# Swapping residues in an antibody Fv against a Nudix hydrolase domain

The target was a Nudix hydrolase domain-containing protein from an Opitutae bacterium, possibly just one domain of it. The site was a glutamate-rich surface of helix and loops, interspersed with basic and hydrophobic side chains.

Target sequence: MDKPRKRVVSTLLHNEDRFLILERSSLVGSFQGYWSCISGYVEEGEDPLKTALREVTEETRIEAVSLALRSQYGPNFSETEDLVFESYWFLFDSAQSKVEIDWEHNQFAWVKPEEIPKYKMVPWFDELLGRLTRP

Starting Fv: VH: EVKLHQSGAELVNPGASVKISCKAPGYSVIIKKAEWVKQRPGHGLEWIGEIILAIGKTNYNEKFKDKATFTADTSSNTAYMQLSSLTSDDSAVYYCAKDSWVYWGQGTTVTVSS VL: DIELTQSPSSMYASLGERVTITCKASQDVRGFLNWFQQKPGKSPKTLIYHAIILADGVPSRFSGSGSGQDYSLIISSLEFEDMGIYYCLQSYSFPHTFGGGTKLELK

Backbone model:
């Protein structure tokens, strides 16, 4: 029995030397209560970058026109008991910092890198940040 | 073109109810939120409402809150809309679409006999 | 409710022509504006979401622009297959609302 594959995006926003992190709610499928960036599944036939833009705008209500791609990394493969994930990571500069979240997150914060250790981050976040912020 | 699969056309009597299903094709398409839309000849498109499948939260257009009822079965990745107390004004094509309007269903024609 | 006014309601255009269809919202919708194409007997097909994002599989001759209350769908060089009715949708606030449509026909 081969495990199904899922393509996912994780998208980090940057505004004025701060990064957007969000606390995952108890209503999401995994890592409930951990902090991360915006994540979503890539639809069949959809380009991961377009998925990232769509998910960010839907989940933060930041306007798409205010976002500019800074860097990207992937695919990265990981495996759970049930699934193989094919992950793509994106960093956007955002001209806007006003965020409106929905049921998928409890709260959010714009943080400087040195503040990140204060938060219970998902295990891959340090690698994600390193890959996206270094040329 | 990837499409959501909707249940087939319905011919029904006034006063009856109908339940329309909307299902993703296979496991590679996940419906997190289903949007429901009505289209009548000469009336364009009207948003009926939406349901967030994982938690069952609904948002109804006030015009339809006494007409439509949304439910979902997350294990089968299927959304449902029930239309009740049908009249001739309910004769239309009904569409579902998934979150962010990325994919639409093929439409379900409901005809209420006069 | 936020009203969307599309212009023109119908138009004729020649192959290769640049076509612009506009959608004006009665309130700021902050880029939560989608464009759809519908051909006779078919369901709508998403062309543009969130004002500017081209949906996958949609030809690059299509683009979206705008912000605030004013949005445009642009076809840079019209092709025969582009005939149909174009709708805008705002998803910024409830209830979500559609524009009245723009019918595009070959001259």
């Amino acid at each position: 029995m081969d495990k199904p594959r899922k393509r996912v995006v994780s998208t980090l926003l940057h505004n004025e030397d701060r990064f957007l992190i969000l606390e995952r709610s108890s209503l999401v499928g995994s890592f409930q209560g951990y902090w991360s960036c915006i994540s979503g599944y890539v639809e069949e036939g959809e380009d991961p970058l377009k998925t990232a833009l769509r998910e960010v705008t839907e989940e933060t209500r930041i306007e798409a026109v205010s976002l500019a791609l800074r860097s990207q990394y992937g695919p990265n493969f990981s495996e759970t008991e049930d699934l193989v994930f094919e992950s793509y990571w994106f960093l956007f500069d955002s001209a806007q910092s006003k965020v409106e979240i929905d049921w998928e997150h409890n709260q959010f914060a714009w943080v400087k890198p040195e503040e990140i250790p204060k938060y219970k981050m998902v295990p891959w976040f340090d690698e994600l940040l390193g890959r996206l912020t270094r040329p | 073109e990837v499409k959501l699969h909707q249940s087939g056309a319905e011919l029904v009597n006034p006063g009856a109810s109908v339940k329309i299903s909307c299902k993703a094709p296979g496991y590679s398409v996940i419906i997190k939120k289903a949007e429901w839309v009505k289209q009548r000849p000469g009336h364009g498109l009207e948003w009926i409402g939406e349901i967030i499948l994982a938690i069952g939260k609904t948002n109804y257009n006030e015009k339809f809150k006494d007409k439509a009822t949304f439910t979902a079965d997350t294990s089968s990745n299927t959304a449902y809309m029930q239309l009740s107390s049908l009249t001739s004004d309910d004769s239309a094509v009904y569409y579902c679409a998934k979150d962010s309007w990325v994919y639409w269903g093929q439409g379900t024609t409901v005809t209420v006999s006069s | 409710d936020i009203e969307l006014t599309q212009s023109p309601s119908s138009m004729y255009a020649s192959l290769g022509e640049r076509v612009t269809i506009t959608c004006k919202a009665s309130q700021d919708v902050r880029g939560f504006l989608n464009w759809f194409q519908q051909k006779p007997g078919k369901s709508p097909k998403t062309l543009i979401y969130h004002a500017i994002i081209l949906a996958d599989g949609v030809p690059s001759r299509f683009s979206g622009s705008g912000s605030g209350q004013d949005y445009s769908l642009i076809i840079s060089s019209l092709e025969f297959e582009d005939m149909g009715i174009y709708y805008c949708l705002q998803s910024y606030s409830f209830p979500h609302t559609f524009g009245g449509g723009t019918k595009l026909e070959l001259k």

Numbering is sequential along each chain, not by an antibody scheme. All structures, and each swap's effect on binding, were computed rather than measured. Each variant was compared with the parent sequence, the best design up to that point, and its swaps were carried forward only where stated.

## Heavy-chain V29L

The binder was changed by heavy-chain V29L, with no net effect on predicted binding. Both valine and the longer leucine only grazed target E43 and E44 from CDR-H1.

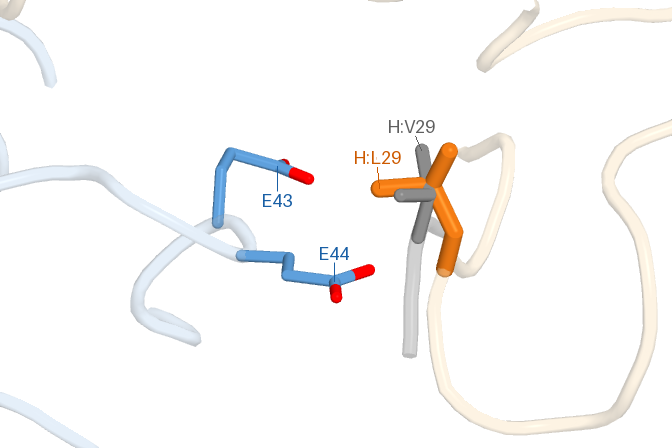
Heavy-chain V29L beside target E43 and E44, with the old side chain gray, the new one orange and target residues blue. These views use one predicted model apiece and draw its polar contacts as dashes; the discussion ignores those that don't recur across predictions.

## Light-chain G31D

With light-chain G31D, the binder was predicted to grip the target far worse. The CDR-L1 glycine had brushed target E63, whereas the variant could not be placed reliably. Aspartate may have crowded that spot, repelled the glutamate or strained the loop.

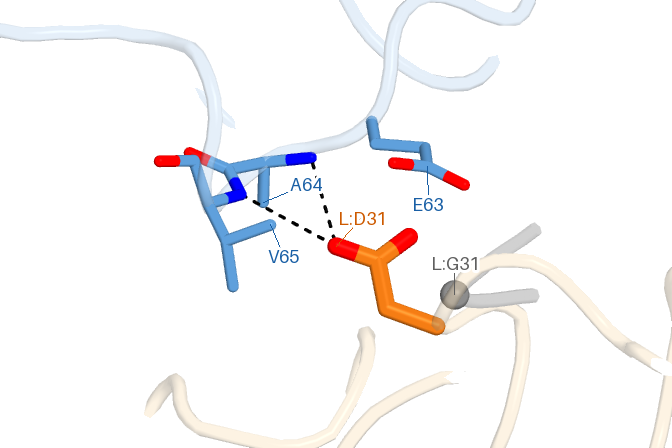
Light-chain G31D with target E63, A64 and V65.

## Heavy-chain Y27V and Y103F

After heavy-chain Y27V and Y103F, predicted affinity was neither gained nor lost. The first swap, in CDR-H1, removed a faint contact with target K6. In CDR-H3, phenylalanine still lay against target E43 but lacked tyrosine's hydrogen bond to the E44 backbone, suggesting that bond was dispensable. Heavy-chain A54 also met target W103.

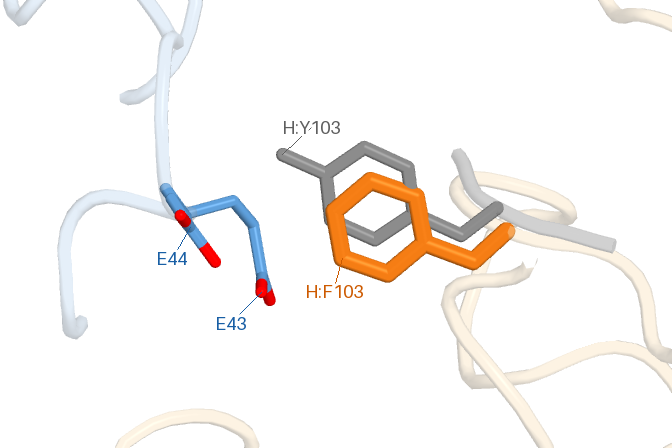
Heavy-chain Y103F with target E43 and E44.

## Light-chain H50W

With light-chain H50W, modelled binding weakened. The CDR-L2 histidine had nestled against target R54, T57 and E58, hydrogen-bonding to the last two. Tryptophan kept only the packing against T57, probably because its larger ring could not reproduce that polar fit.

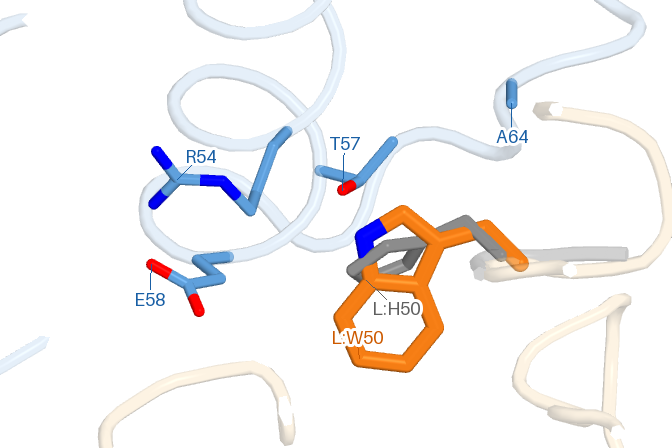
Light-chain H50W with target R54, T57, E58 and A64.

## Heavy-chain S100K

Heavy-chain S100K had no net effect on computed binding. The CDR-H3 serine had touched target R54 and hydrogen-bonded to E58. Lysine lay against both and formed a salt bridge with target E55, but its positive charge sat near R54, so gains and costs may have cancelled.

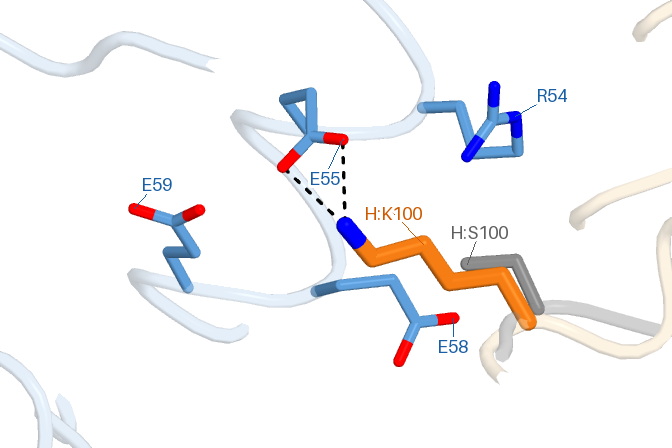
Heavy-chain S100K with target R54, E55, E58 and E59.

## Heavy-chain S28R and light-chain L54F

With heavy-chain S28R and light-chain L54F, the predicted grip was about the same. The CDR-H1 serine had skimmed target K6 and E44, while arginine found no stable partner. In CDR-L2, a backbone hydrogen bond to target K50 became a glancing contact. Other losses, including the bond from light-chain H50 to target E58, left the unchanged outcome unexplained.

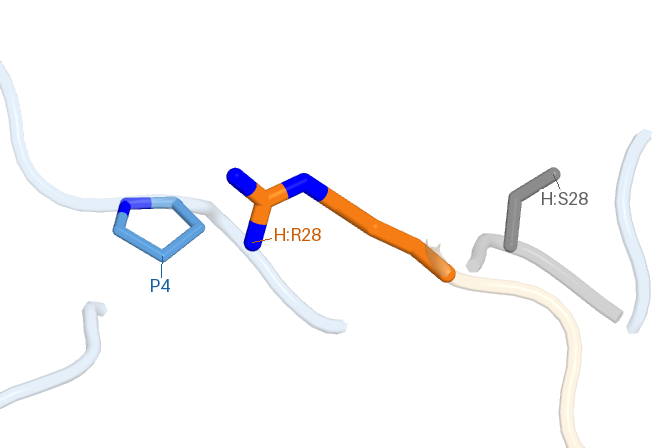
Heavy-chain S28R with target P4, the old binder overlaid on the new pose.

## Heavy-chain Y103N

Heavy-chain Y103N neither raised nor lowered expected affinity. Asparagine hardly reached target E43 and lost the bond to the E44 backbone, while heavy-chain A54 again met target W103. An aromatic ring seemed unnecessary here.

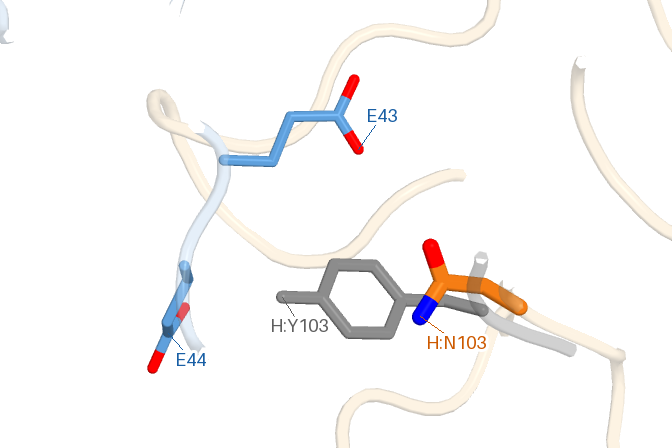
Heavy-chain Y103N with target E43 and E44.

## Light-chain I52A

With light-chain I52A, predicted binding weakened. The CDR-L2 isoleucine had covered target A64 and V65, but alanine held neither. Light-chain R30 and H50 also lost hydrogen bonds to target R61 and E58, respectively, suggesting that this hydrophobic contact steadied nearby polar ones.

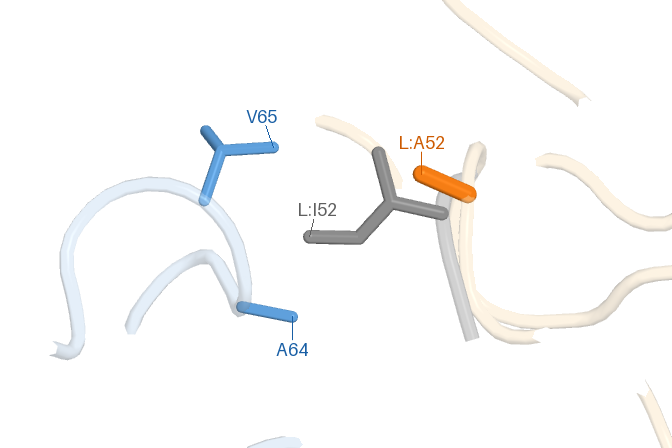
Light-chain I52A with target A64 and V65.

## Light-chain F32I and D56Y

Light-chain F32I and D56Y together had no net effect on modelled binding. In CDR-L1, isoleucine preserved phenylalanine's packing against target T57 and R61. In CDR-L2, tyrosine rested on target G45 and E46, giving up aspartate's salt bridge to K50 and hydrogen bond to the D47 backbone. Relief from repulsion by target E46 may have compensated.

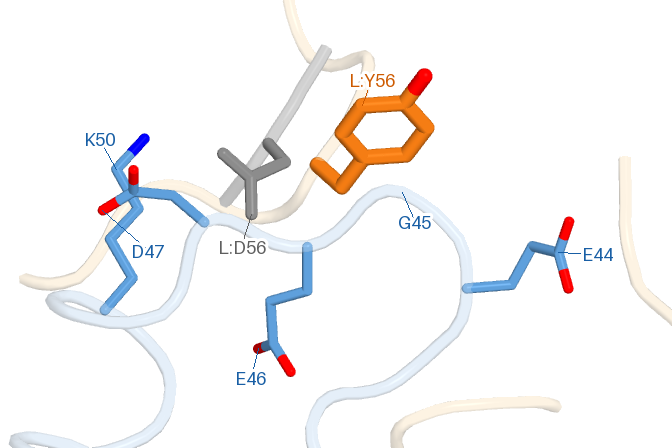
Light-chain D56Y with target E44, G45, E46, D47 and K50.

## Heavy-chain K32N and Y103K

With heavy-chain K32N and Y103K, the binder was expected to grip far worse. The CDR-H1 lysine had paired with target E104, and the tyrosine had engaged target E43 and E44. No dependable arrangement emerged for the variant. Losing the salt bridge was a plausible cause, but neither swap was tested alone.

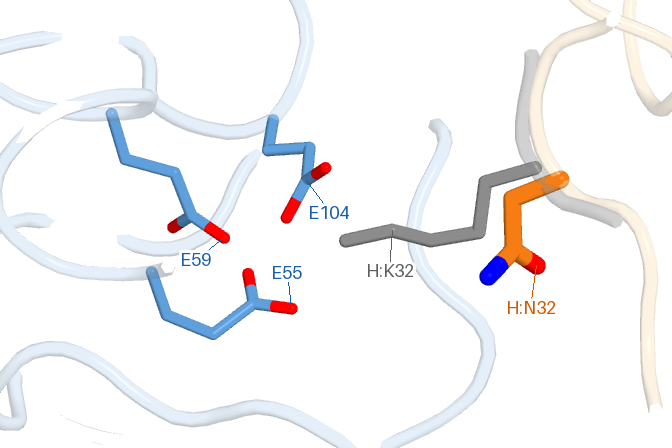
Heavy-chain K32N overlaid on the earlier pose, with target E55, E59 and E104.

## Heavy-chain K32R

As a result of heavy-chain K32R, much predicted affinity was lost. The modelled complex was too uncertain to show whether arginine kept the salt bridge to target E104. Positive charge alone was apparently insufficient, perhaps because the broad guanidinium group fitted poorly where lysine's compact amine had sat.

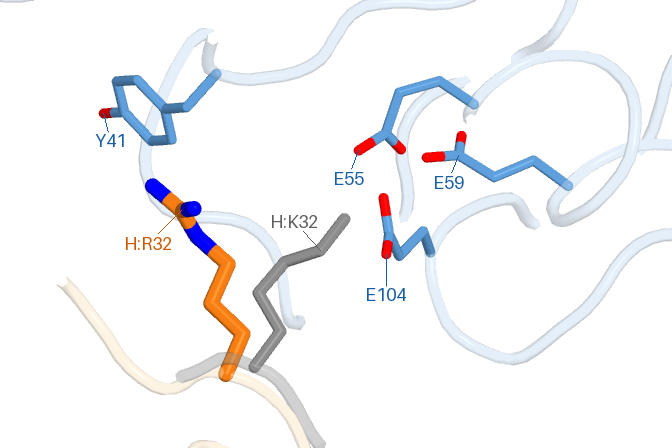
Heavy-chain K32R overlaid on the earlier pose, with target Y41, E55, E59 and E104.

## Light-chain I52V

With light-chain I52V, computed binding held steady. Valine let go of target A64 but, unlike alanine, still reached V65. A smaller branched hydrophobic side chain seemed sufficient.

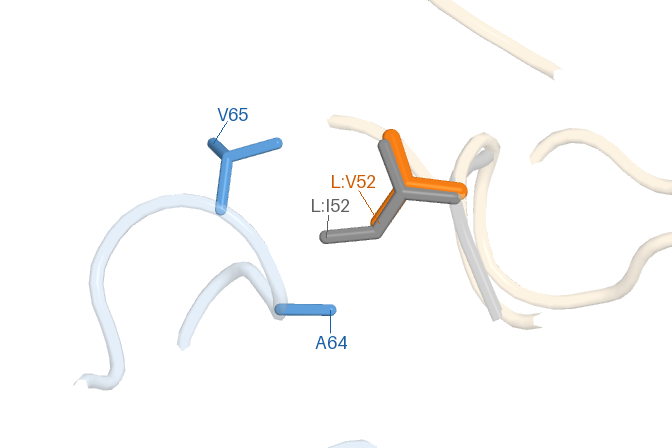
Light-chain I52V with target A64 and V65.

## Heavy-chain D99R and light-chain Y92H

The binder was changed by heavy-chain D99R and light-chain Y92H, and predicted binding was enhanced. The CDR-H3 aspartate had sat near the similarly charged target E43, whereas arginine formed salt bridges with target E55, E59, D102 and E104. In CDR-L3, tyrosine's packing and backbone hydrogen bond to target R61 dwindled to a faint touch with histidine, while the light-chain S91 backbone took up a bond to R61.

Charge reversal facing an acidic surface was the likelier explanation, although neither swap was isolated. Both entered the parent sequence.

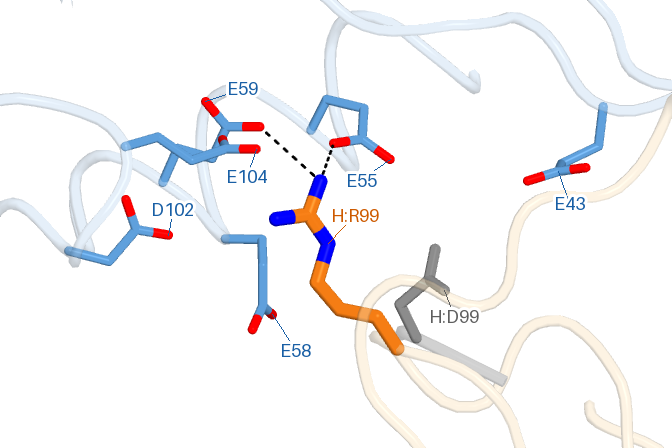
Heavy-chain D99R with target E43, E55, E58, E59, D102 and E104.

## Heavy-chain V29L, revisited

With heavy-chain V29L on this new parent sequence, the modelled grip was worse. Leucine pressed against target E43, which valine had only brushed. Meanwhile, heavy-chain R99 lost its salt bridges to target D102 and E104 and approached the positive R54, and light-chain R30 lost its bridge to target E63. These shifts may have outweighed the added contacts.

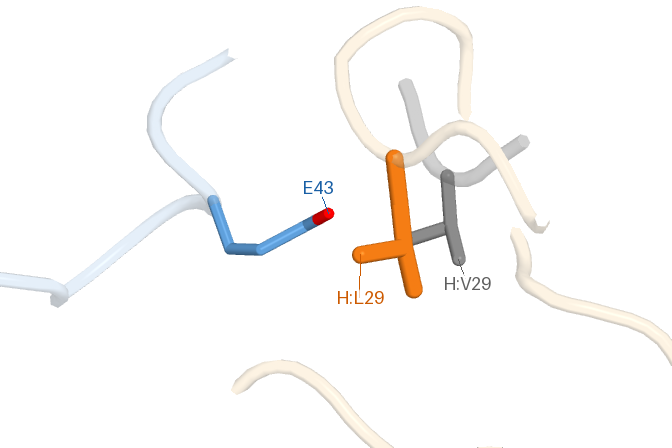
Heavy-chain V29L with target E43.

## Heavy-chain A34V

As a result of heavy-chain A34V, predicted affinity was gained. Neither residue at this CDR-H1 position made lasting contact with the target, so the extra bulk probably acted indirectly, by repositioning the loop. Heavy-chain K3 gained a hydrogen bond to the target E44 backbone, heavy-chain S28 gained one to target E43, and heavy-chain V29 settled against target Y41.

Heavy-chain R99 gave up its earlier salt bridges and paired with target E46, while heavy-chain K32 bridged target E55, E59 and E104. The swap joined the parent sequence.

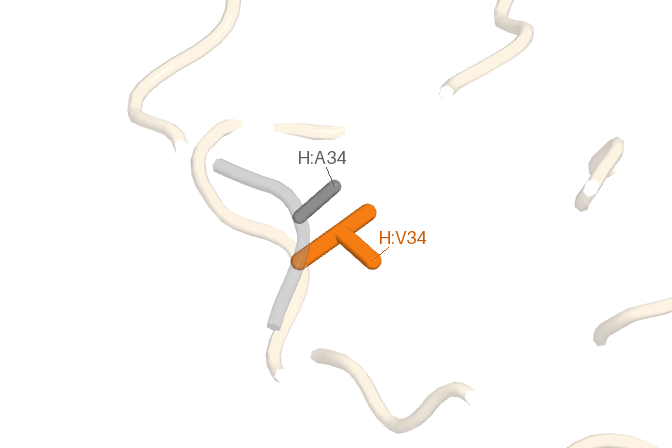
Heavy-chain A34V, with no target residue near enough to draw.

## Heavy-chain V29L and light-chain L54V

With heavy-chain V29L and light-chain L54V, predicted binding weakened. Heavy-chain position 29 kept its packing against target Y41 and E43 and its backbone bond to E43. Light-chain position 54 kept its backbone bond to target K50. The contacts did not explain the decline.

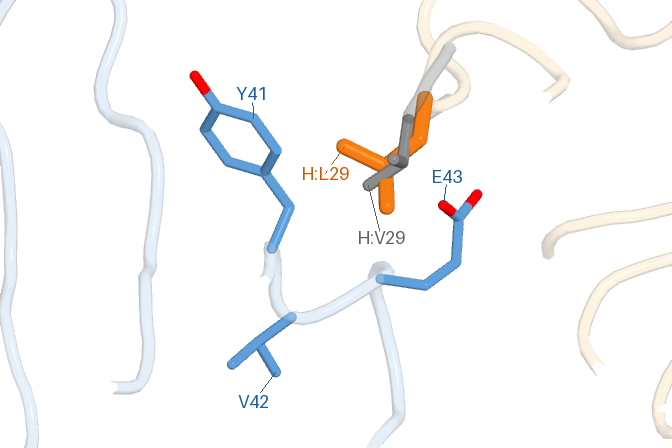
Heavy-chain V29L with target Y41, V42 and E43.

## Heavy-chain L53P and A54V

Heavy-chain L53P and A54V had no net effect on computed binding. In CDR-H2, neither leucine nor proline engaged the target consistently, and valine rested against target W103 as alanine had.

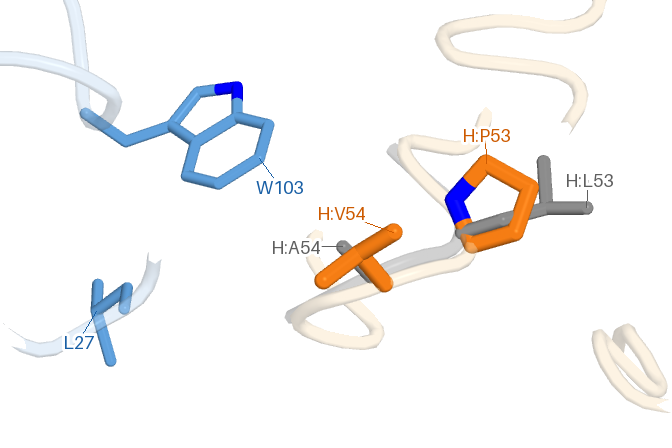
Heavy-chain A54V and L53P with target L27 and W103.

## What this target wants from a binder

The best design carried heavy-chain A34V and D99R with light-chain Y92H. It was predicted to bind far better than the starting Fv, with a confidently modelled interface.

Final Fv: VH: EVKLHQSGAELVNPGASVKISCKAPGYSVIIKKVEWVKQRPGHGLEWIGEIILAIGKTNYNEKFKDKATFTADTSSNTAYMQLSSLTSDDSAVYYCAKRSWVYWGQGTTVTVSS VL: DIELTQSPSSMYASLGERVTITCKASQDVRGFLNWFQQKPGKSPKTLIYHAIILADGVPSRFSGSGSGQDYSLIISSLEFEDMGIYYCLQSHSFPHTFGGGTKLELK

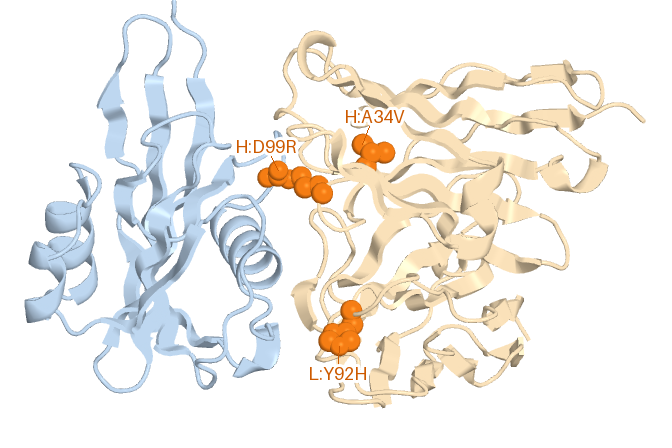
The final complex, with the target pale blue, the binder pale orange and side chains that differ from the start as orange spheres.

On the heavy chain, the predictions favored positive charge facing the target's glutamates: specifically lysine at 32, and arginine at 99, which was introduced only alongside light-chain Y92H. They also favored valine at 34, away from the contact surface, and at 29, against target Y41 and E43. Heavy-chain I52, A54 and I55 supplied hydrophobic cover for target W103, while heavy-chain positions 100 and 103 tolerated some variety.

On the light chain, the predictions favored histidine at 50 for hydrogen bonds to target T57 and E58, and isoleucine or valine at 52 against target V65. Light-chain R30, never swapped, contributed salt bridges to target E63 and E100.

The predictions argued against aspartate replacing glycine at light-chain 31, tryptophan at light-chain 50 and alanine at light-chain 52. Even conservative swaps called for care: heavy-chain K32R was strongly disfavored, and heavy-chain V29L went from neutral to harmful once the parent sequence changed.